# Mutating a minibinder against a Fodinicurvata response regulator

The target is a response regulator from Fodinicurvata.

Target sequence: MSTILLIDDEKSILEVMGNSLGKAGYTVLSAGDGKEGLELLRSEPVDVVVTDIIMPEKEGIETIIEIRAMAKDMPILAISGGGRTRQMHFLEMSRNFGADRVLQKPFKPSDLIAELDDLLKRTQPAPTE

Starting binder: SPAEEYFRRVKEDFRKFIEGVKEQYKGRSEELYRLAEEGLKRLEKVKNYKQVKKLMHEFIRRVFEILEQ

Co-folded model of the target and the binder:
């Protein structure tokens, strides 16, 4: 069973996505900001981090850099929101801050689950037909 | 020490981020390219975690201020 650390400053997002990930068979740890997320990563077993990049004061990118320092090979899925212009800038920057995947808002919980399933299979090759 | 090792890892990963910005905006944004060059010079003088954290916050904020102009 894989453990997801979900970092987002919107409580409703944490509740909705946490419930959907739980139903999909994931164990979910939730954090409301980067500091809380880093504290959980230090104290709990985590298999993948899902973090909103556009937390207050752009803390999401700082958090990703610190996650890499803490766990070099940790899979990271970044959520990009904040409107069309900011999404464009974040997409351009995505290759610099080390996220393995970027998922653009808006998305359905099933989209997040599909990305996580695929991301976690990167360490276990899927059969080719 | 663990704290010193963590600081070195954060500093190195942040260096890679700045270098990425420098390469991405070379020939595309003189302002971002110069910001990245200055960021690398400032990063070399950073001696502890408190300083690297402050520089990361300042640098990333300024990158997006420029992009959003």
């Amino acid at each position: 069973m894989s453990t997801i650390l979900l970092i987002d400053d919107e409580k409703s997002i944490l509740e909705v996505m946490g419930n959907s990930l739980g139903k999909a068979g994931y164990t979910v740890l939730s954090a409301g900001d980067g500091k809380e997320g880093l504290e959980l990563l230090r104290s709990e077993p985590v298999d993948v981090v899902v973090t909103d990049i556009i937390m207050p004061e752009k803390e999401g990118i700082e958090t990703i850099i610190e996650i890499r320092a803490m766990a070099k090979d940790m899979p990271i899925l970044a959520i990009s929101g904040g409107g069309r212009t900011r999404q464009m800038h974040f997409l351009e920057m995505s290759r610099n801050f080390g996220a393995d995947r970027v998922l653009q808002k808006p998305f359905k919980p099933s989209d997040l689950i599909a990305e996580l399933d695929d991301l976690l299979k990167r360490t276990q090759p899927a059969p080719t037909e | 020490s663990p704290a010193e090792e963590y600081f070195r890892r954060v500093k190195e990963d942040f260096r890679k981020f700045i270098e990425g910005v420098k390469e991405q905006y070379k020939g595309r944004s003189e302002e971002l390219y110069r910001l990245a060059e200055e960021g690398l010079k400032r990063l070399e003088k950073v001696k502890n975690y408190k300083q690297v954290k402050k520089l990361m916050h300042e640098f990333i904020r300024r990158v997006f201020e420029i992009l959003e102009q």

All structures and binding outcomes here are computed, not measured.

## Step 1: Positions 10 and 49

The binder changes V to I at position 10 and Y to N at position 49. V10, in helix 1, rests against target A69, while Y49, in helix 3, packs against and hydrogen-bonds to target E66.

The pair comes out behind the starting design in the prediction. I10 only grazes target I65, E66 and A69, and N49 makes no lasting contact. Binder D13, F14 and K53 also lose contacts, suggesting a wider loosening that cannot be assigned to either mutation.

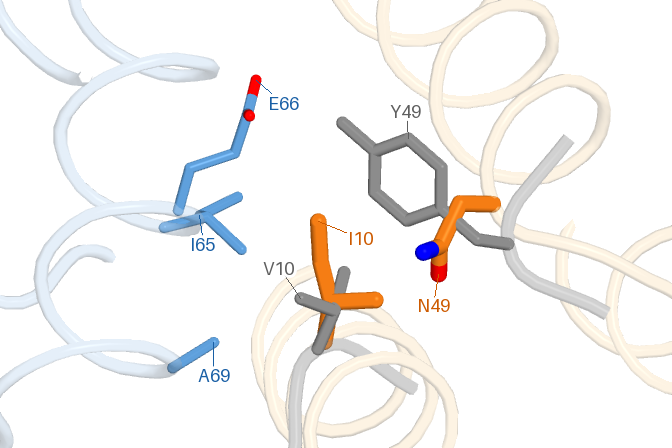
V to I at position 10 and Y to N at position 49 near target I65, E66 and A69, with old side chains gray, new ones orange and target residues blue. Dashes in these pictures mark polar contacts in a single prediction; some don't hold up in repeat predictions, and the text doesn't count them.

## Step 2: Position 9

The mutation is R to L at position 9, in helix 1. R9 lies against target A69 and hydrogen-bonds to its backbone.

Predicted binding is weaker. L9 still touches A69, but its hydrocarbon side chain cannot form a hydrogen bond, which probably accounts for the loss.

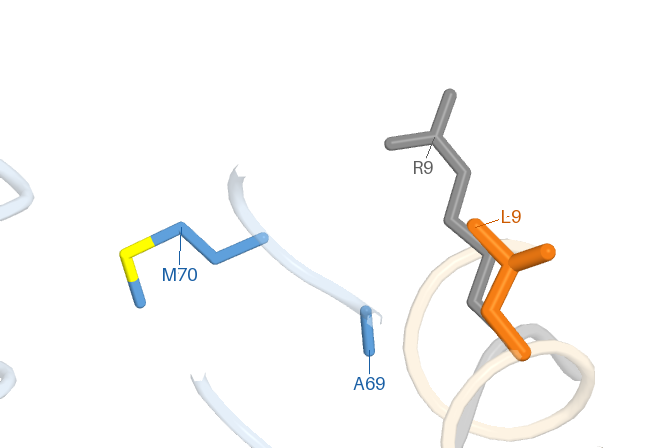
R to L at position 9, with target A69 and M70.

## Step 3: Positions 13 and 68

This step combines D to K at position 13 with E to N at position 68. Binder D13 hydrogen-bonds to the backbone of target A69, and binder E68, in helix 3, forms a salt bridge with target R86.

The prediction is essentially unchanged, and neither mutation is kept. K13 packs against target R68 and A69, while N68 just brushes target R86 and H89. Binder H57 loses its contact with target E57. The old polar links may be dispensable, or the new packing may offset their loss.

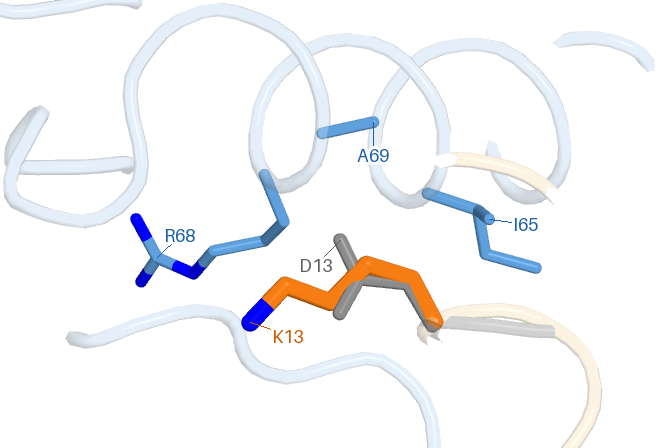
D to K at position 13, with target I65, R68 and A69.

## Step 4: Position 10

Here V to I at position 10 is tried alone. V10 sits against target A69.

The variant is inferior by the score. I10 reaches target E66 as well as A69, but binder D13 loses its hydrogen bond, and binder H57 and F64 lose packing on target E62 and M93, respectively. The extra methylene may nudge the helices out of their fit.

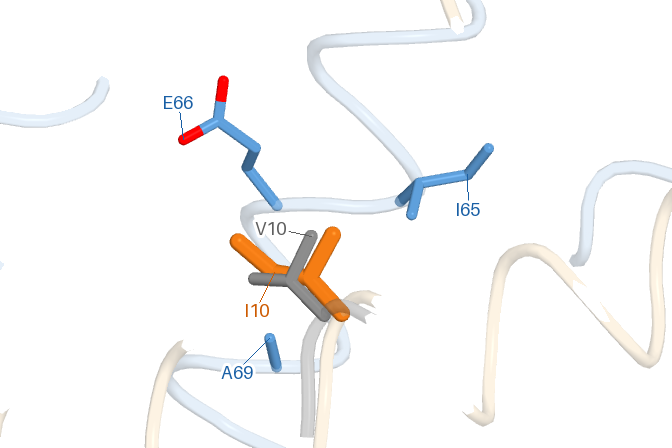
V to I at position 10, with target I65, E66 and A69.

## Step 5: Position 17

The mutation is F to N at position 17. From helix 1, F17 covers a largely hydrophobic patch formed by target I61, I65, M93, N96 and F97.

It falls behind the working design in the prediction. N17 retains only F97. Binder Y6, M56 and I60 gain contacts, but these apparently cannot make up for replacing a broad nonpolar ring with a small amide.

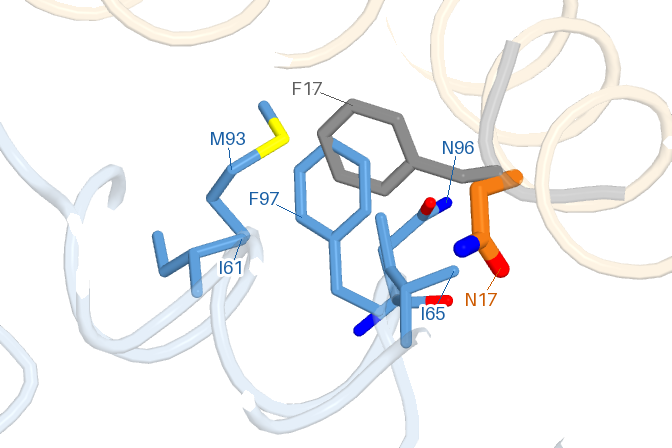
F to N at position 17, with target I61, I65, M93, N96 and F97.

## Step 6: Positions 9 and 64

The binder changes R to N at position 9 and F to Y at position 64. R9 touches target A69 and bonds to its backbone. F64, in helix 3, nestles against target K58, I61, H89 and M93.

Predicted binding is much weaker. N9 preserves both interactions with A69, whereas Y64 loses H89 and M93. Binder Y25 gains a hydrogen bond to target H89, binder L67 loses one, and binder V21 leaves target M93. A hydroxyl fitting poorly into nonpolar surroundings is a plausible cause, though neither mutation is tested alone.

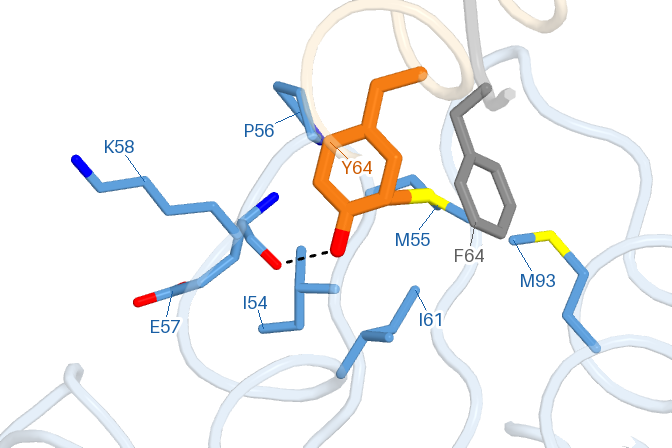
F to Y at position 64, with target I54, K58, I61, M93 and neighbors.

## Step 7: Position 6

The mutation is Y to E at position 6, early in helix 1. Y6 hydrogen-bonds to target E66 and lies across target A69 and M70.

The variant comes out far behind in the prediction. E6 trades those contacts for a salt bridge with target R42, and binder V21 and Y49 lose packing. Removing the ring and placing a negative charge near target E66 probably cost more than the bridge returns.

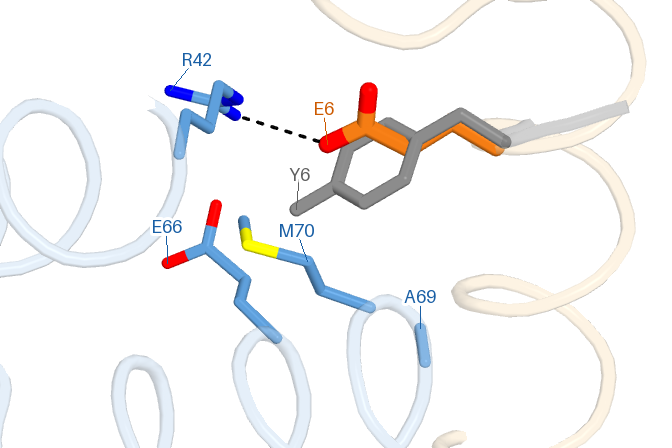
Y to E at position 6, with target R42, E66, A69 and M70.

## Step 8: Positions 4 and 13

Helix 1 takes E to Y at position 4 and D to R at position 13. E4 has no regular contact with the target, and D13 bonds to the backbone of target A69.

Predicted binding is stronger, and the variant becomes the working design with both mutations. Y4 stays off the target. R13 packs against target R68 and A69, although this brings its positive charge near that of R68. Binder V10 gains target E66, while binder V21 loses target M93. These mixed changes neither clearly explain the gain nor show which mutation supplies it.

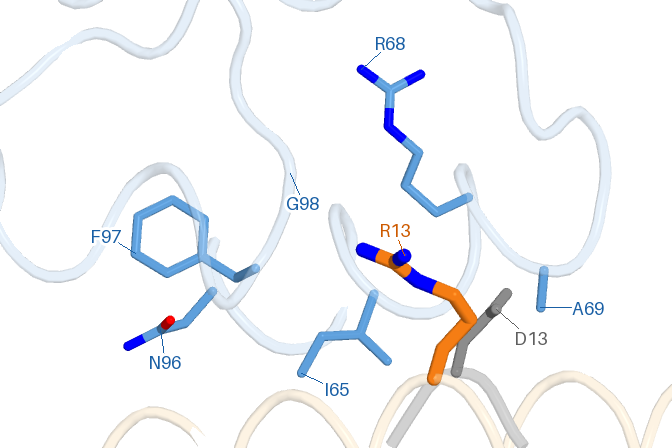
D to R at position 13, with target I65, R68, A69 and neighbors.

## Step 9: Position 52

The mutation is V to L at position 52, a helix 3 site with no sustained target contact.

The prediction holds about level, so V52 stays. L52 also lies clear of the target, which may be why this conservative swap matters little.

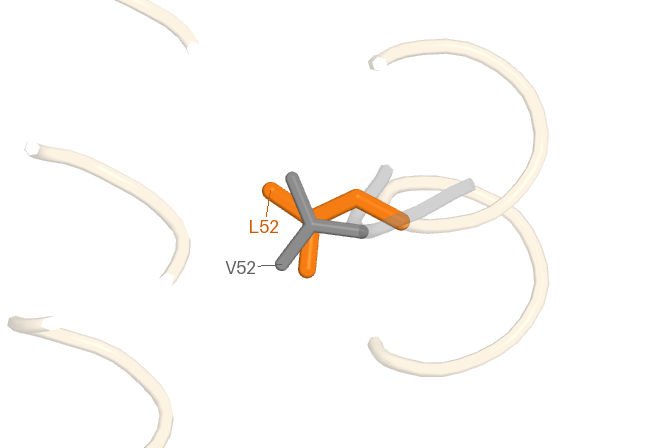
V to L at position 52, with no target residue near enough to draw.

## Step 10: Position 20

Helix 1 takes G to P at position 20, where the glycine only skims target N96.

The two designs are comparable by the score, and G20 is retained. P20 packs against N96, while binder V10 loses target E66 and binder R13 no longer sits close to the charge of target R68. Proline tends to strain helices, which could cancel any benefit from the added contact.

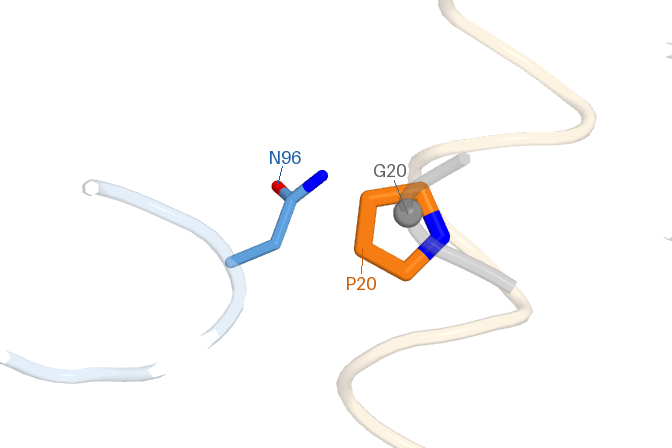
G to P at position 20, with target N96.

## Step 11: Positions 31 and 49

This step pairs E to K at position 31 with Y to F at position 49. E31, in helix 2, does not engage the target. Y49 packs against and hydrogen-bonds to target E66.

Predicted binding hardly moves, and the working design stands. K31 remains off the target, and F49 makes only glancing contact with E66. Binder V10 also loses E66, but binder Y6 gains a bond to its backbone and binder K53 packs against it. These neighbors may compensate for the missing hydroxyl.

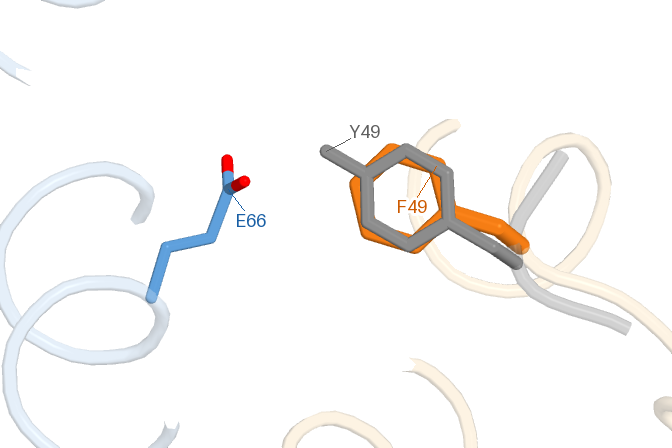
Y to F at position 49, with target E66.

## Step 12: Positions 17 and 53

The mutations are F to L at position 17 and K to Y at position 53. In the working design, F17 contacts target I61, I65, N96 and F97. K53, in helix 3, forms salt bridges with target E62 and E66.

The pair is far inferior by the score. The prediction finds no reliable bound arrangement, so new contacts cannot be described. Shrinking the hydrophobic side chain and removing the positive charge could each contribute.

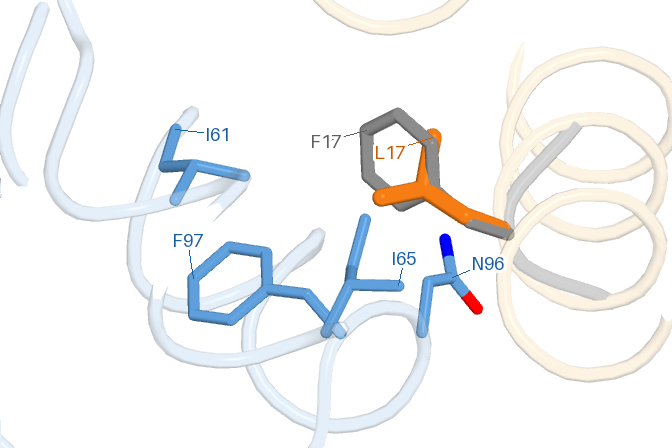
F to L at position 17, laid onto the earlier design's pose, with target I61, I65, N96 and F97.

## Step 13: Position 61

The mutation is R to K at position 61, in helix 3. Binder R61 forms a salt bridge with target E57.

The variant roughly ties in the prediction, and R61 stays. K61 keeps the charge but has no persistent target contact, suggesting that this bridge adds little.

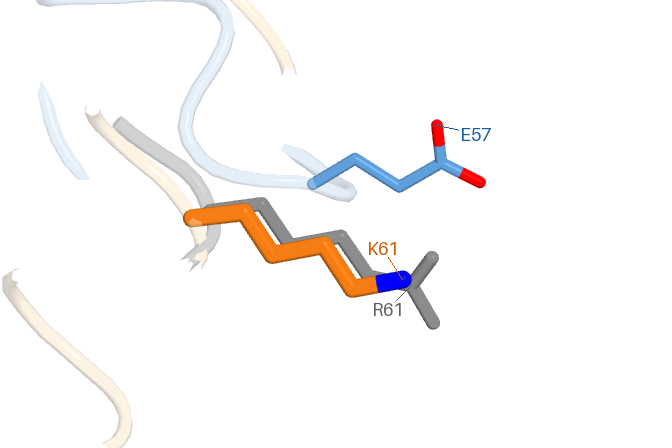
R to K at position 61, with target E57.

## Step 14: Position 13

The binder changes R to N at position 13. R13 lies against target R68 and A69, with its charge close to that of R68.

This mutation comes out ahead in the prediction and joins Y4 in the working design. N13 gives up the packing and hydrogen-bonds to the backbone of target I65. A short, neutral amide probably suits the site because it can reach the backbone without repelling R68.

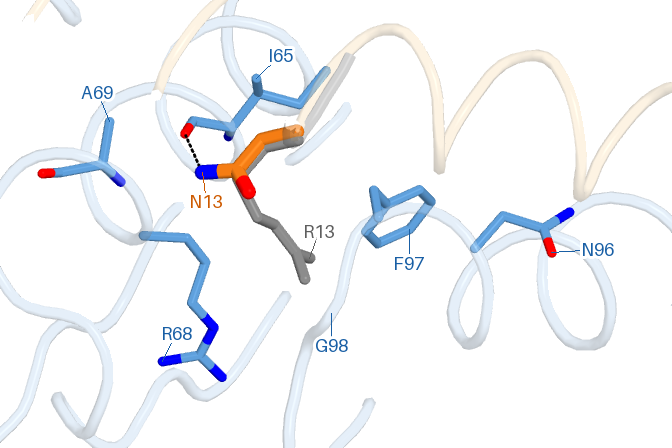
R to N at position 13, with target I65, R68, A69 and neighbors.

## Step 15: Positions 23 and 24

Helix 1 takes E to S at position 23 and Q to L at position 24. E23 makes no stable target contact. Q24 hydrogen-bonds to target E92 and N96 and packs against E92.

Predicted binding is similar, so neither is carried forward. S23 stays off the target, and L24 keeps only the packing on E92. The lost bonds may be worth little because water competes for the same groups.

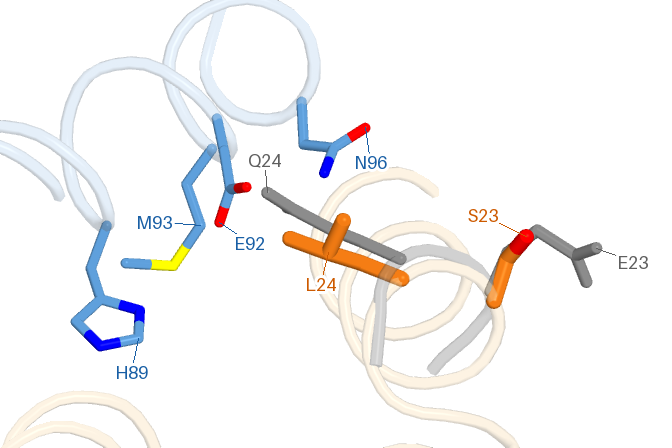
Q to L at position 24 and E to S at position 23, with target H89, E92, M93 and N96.

## Step 16: Position 5

The mutation is E to G at position 5, near the start of helix 1, where E5 has no lasting target contact.

Little changes in the prediction, and E5 remains. G5 is also away from the target. Glycine can destabilize a helix, but perhaps matters less so near its end.

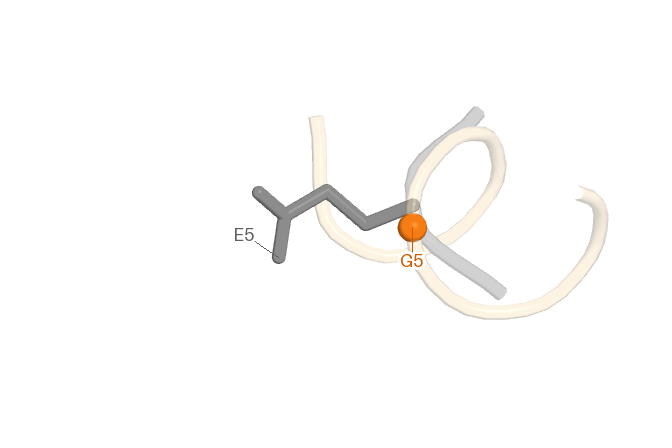
E to G at position 5, with no target residue near enough to draw.

## Step 17: Position 56

Helix 3 takes M to F at position 56. M56 fits against target I65 and E66.

Predicted binding weakens sharply. F56 contacts target I61, E62 and I65 but leaves E66, and binder I60 loses target E62. The rigid ring probably crowds a space that flexible methionine fills comfortably.

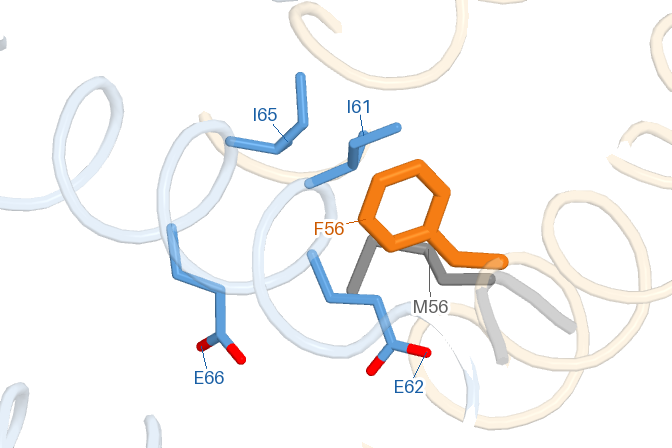
M to F at position 56, with target I61, E62, I65 and E66.

## Step 18: Positions 10 and 60

The mutations are V to E at position 10 and I to H at position 60. V10 touches target E66 and A69, while I60, in helix 3, rests on target I61 and E62.

The variant lands far behind in the prediction, with no dependable placement on the target. E10 might repel target E66, and the polar ring of H60 might fit poorly against target I61, but their effects cannot be separated.

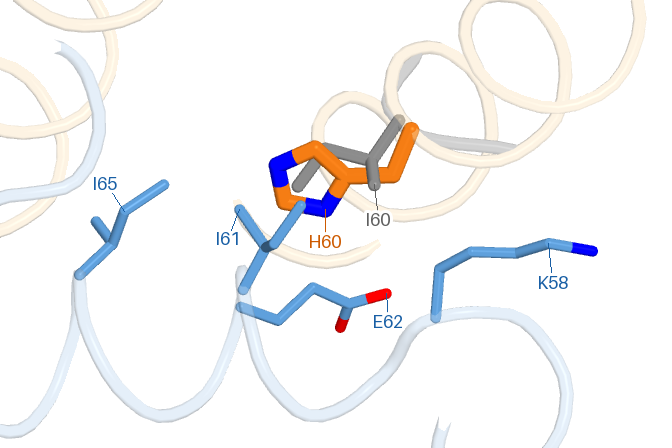
I to H at position 60, laid onto the earlier design's pose, with target K58, I61, E62 and I65.

## Step 19: Position 24

Here Q to L at position 24 is tried alone. Q24 touches target E92 and hydrogen-bonds to both E92 and N96.

It is about even by the score, and Q24 stays. L24 packs against target E92 and M93, and binder E68 gains packing on target R86. Together with step 15, this suggests that the site accepts either polar or nonpolar contact.

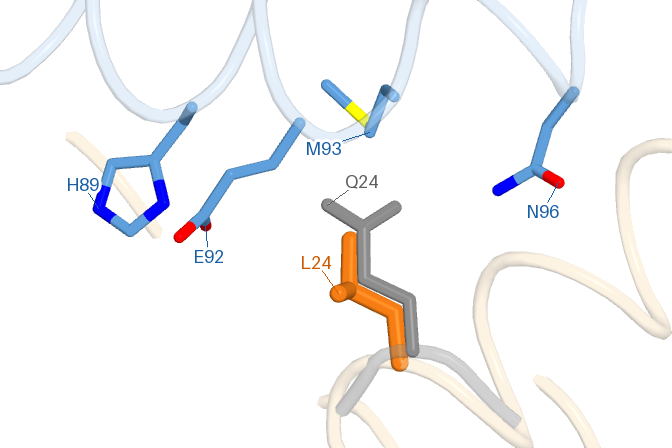
Q to L at position 24, with target H89, E92, M93 and N96.

## What this target wants from a binder

The best design comes from step 14 and carries E to Y at position 4 and D to N at position 13. It is ahead of the starting design in the prediction, with a confidently modelled interface.

Final binder: SPAYEYFRRVKENFRKFIEGVKEQYKGRSEELYRLAEEGLKRLEKVKNYKQVKKLMHEFIRRVFEILEQ

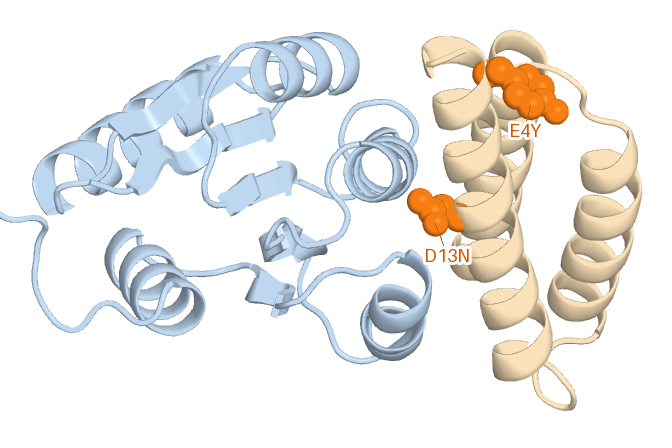
The final complex, with the target pale blue, the binder pale orange and side chains that differ from the start as orange spheres.

The predictions favor closely fitted nonpolar side chains over the target's I61, I65, M93 and F97. On the binder, that means aromatic F17 and flexible M56, probably supported by I60 and F64, which are changed only alongside other mutations.

Along the target's I65 to M70 stretch, they favor binder Y6 for its ring and hydroxyl, a hydrogen-bond donor at position 9, compact V10 and neutral N13. Binder K53 complements target E62 and E66 and is sensible to keep, though its contribution is not isolated. Binder positions 5, 20, 24, 52 and 61 tolerate the substitutions tried.

The predictions argue against extra bulk at positions 10 and 56, a small polar residue at 17, and probably acidic side chains near target E66. A new contact or salt bridge is not enough when it comes at the expense of the existing fit.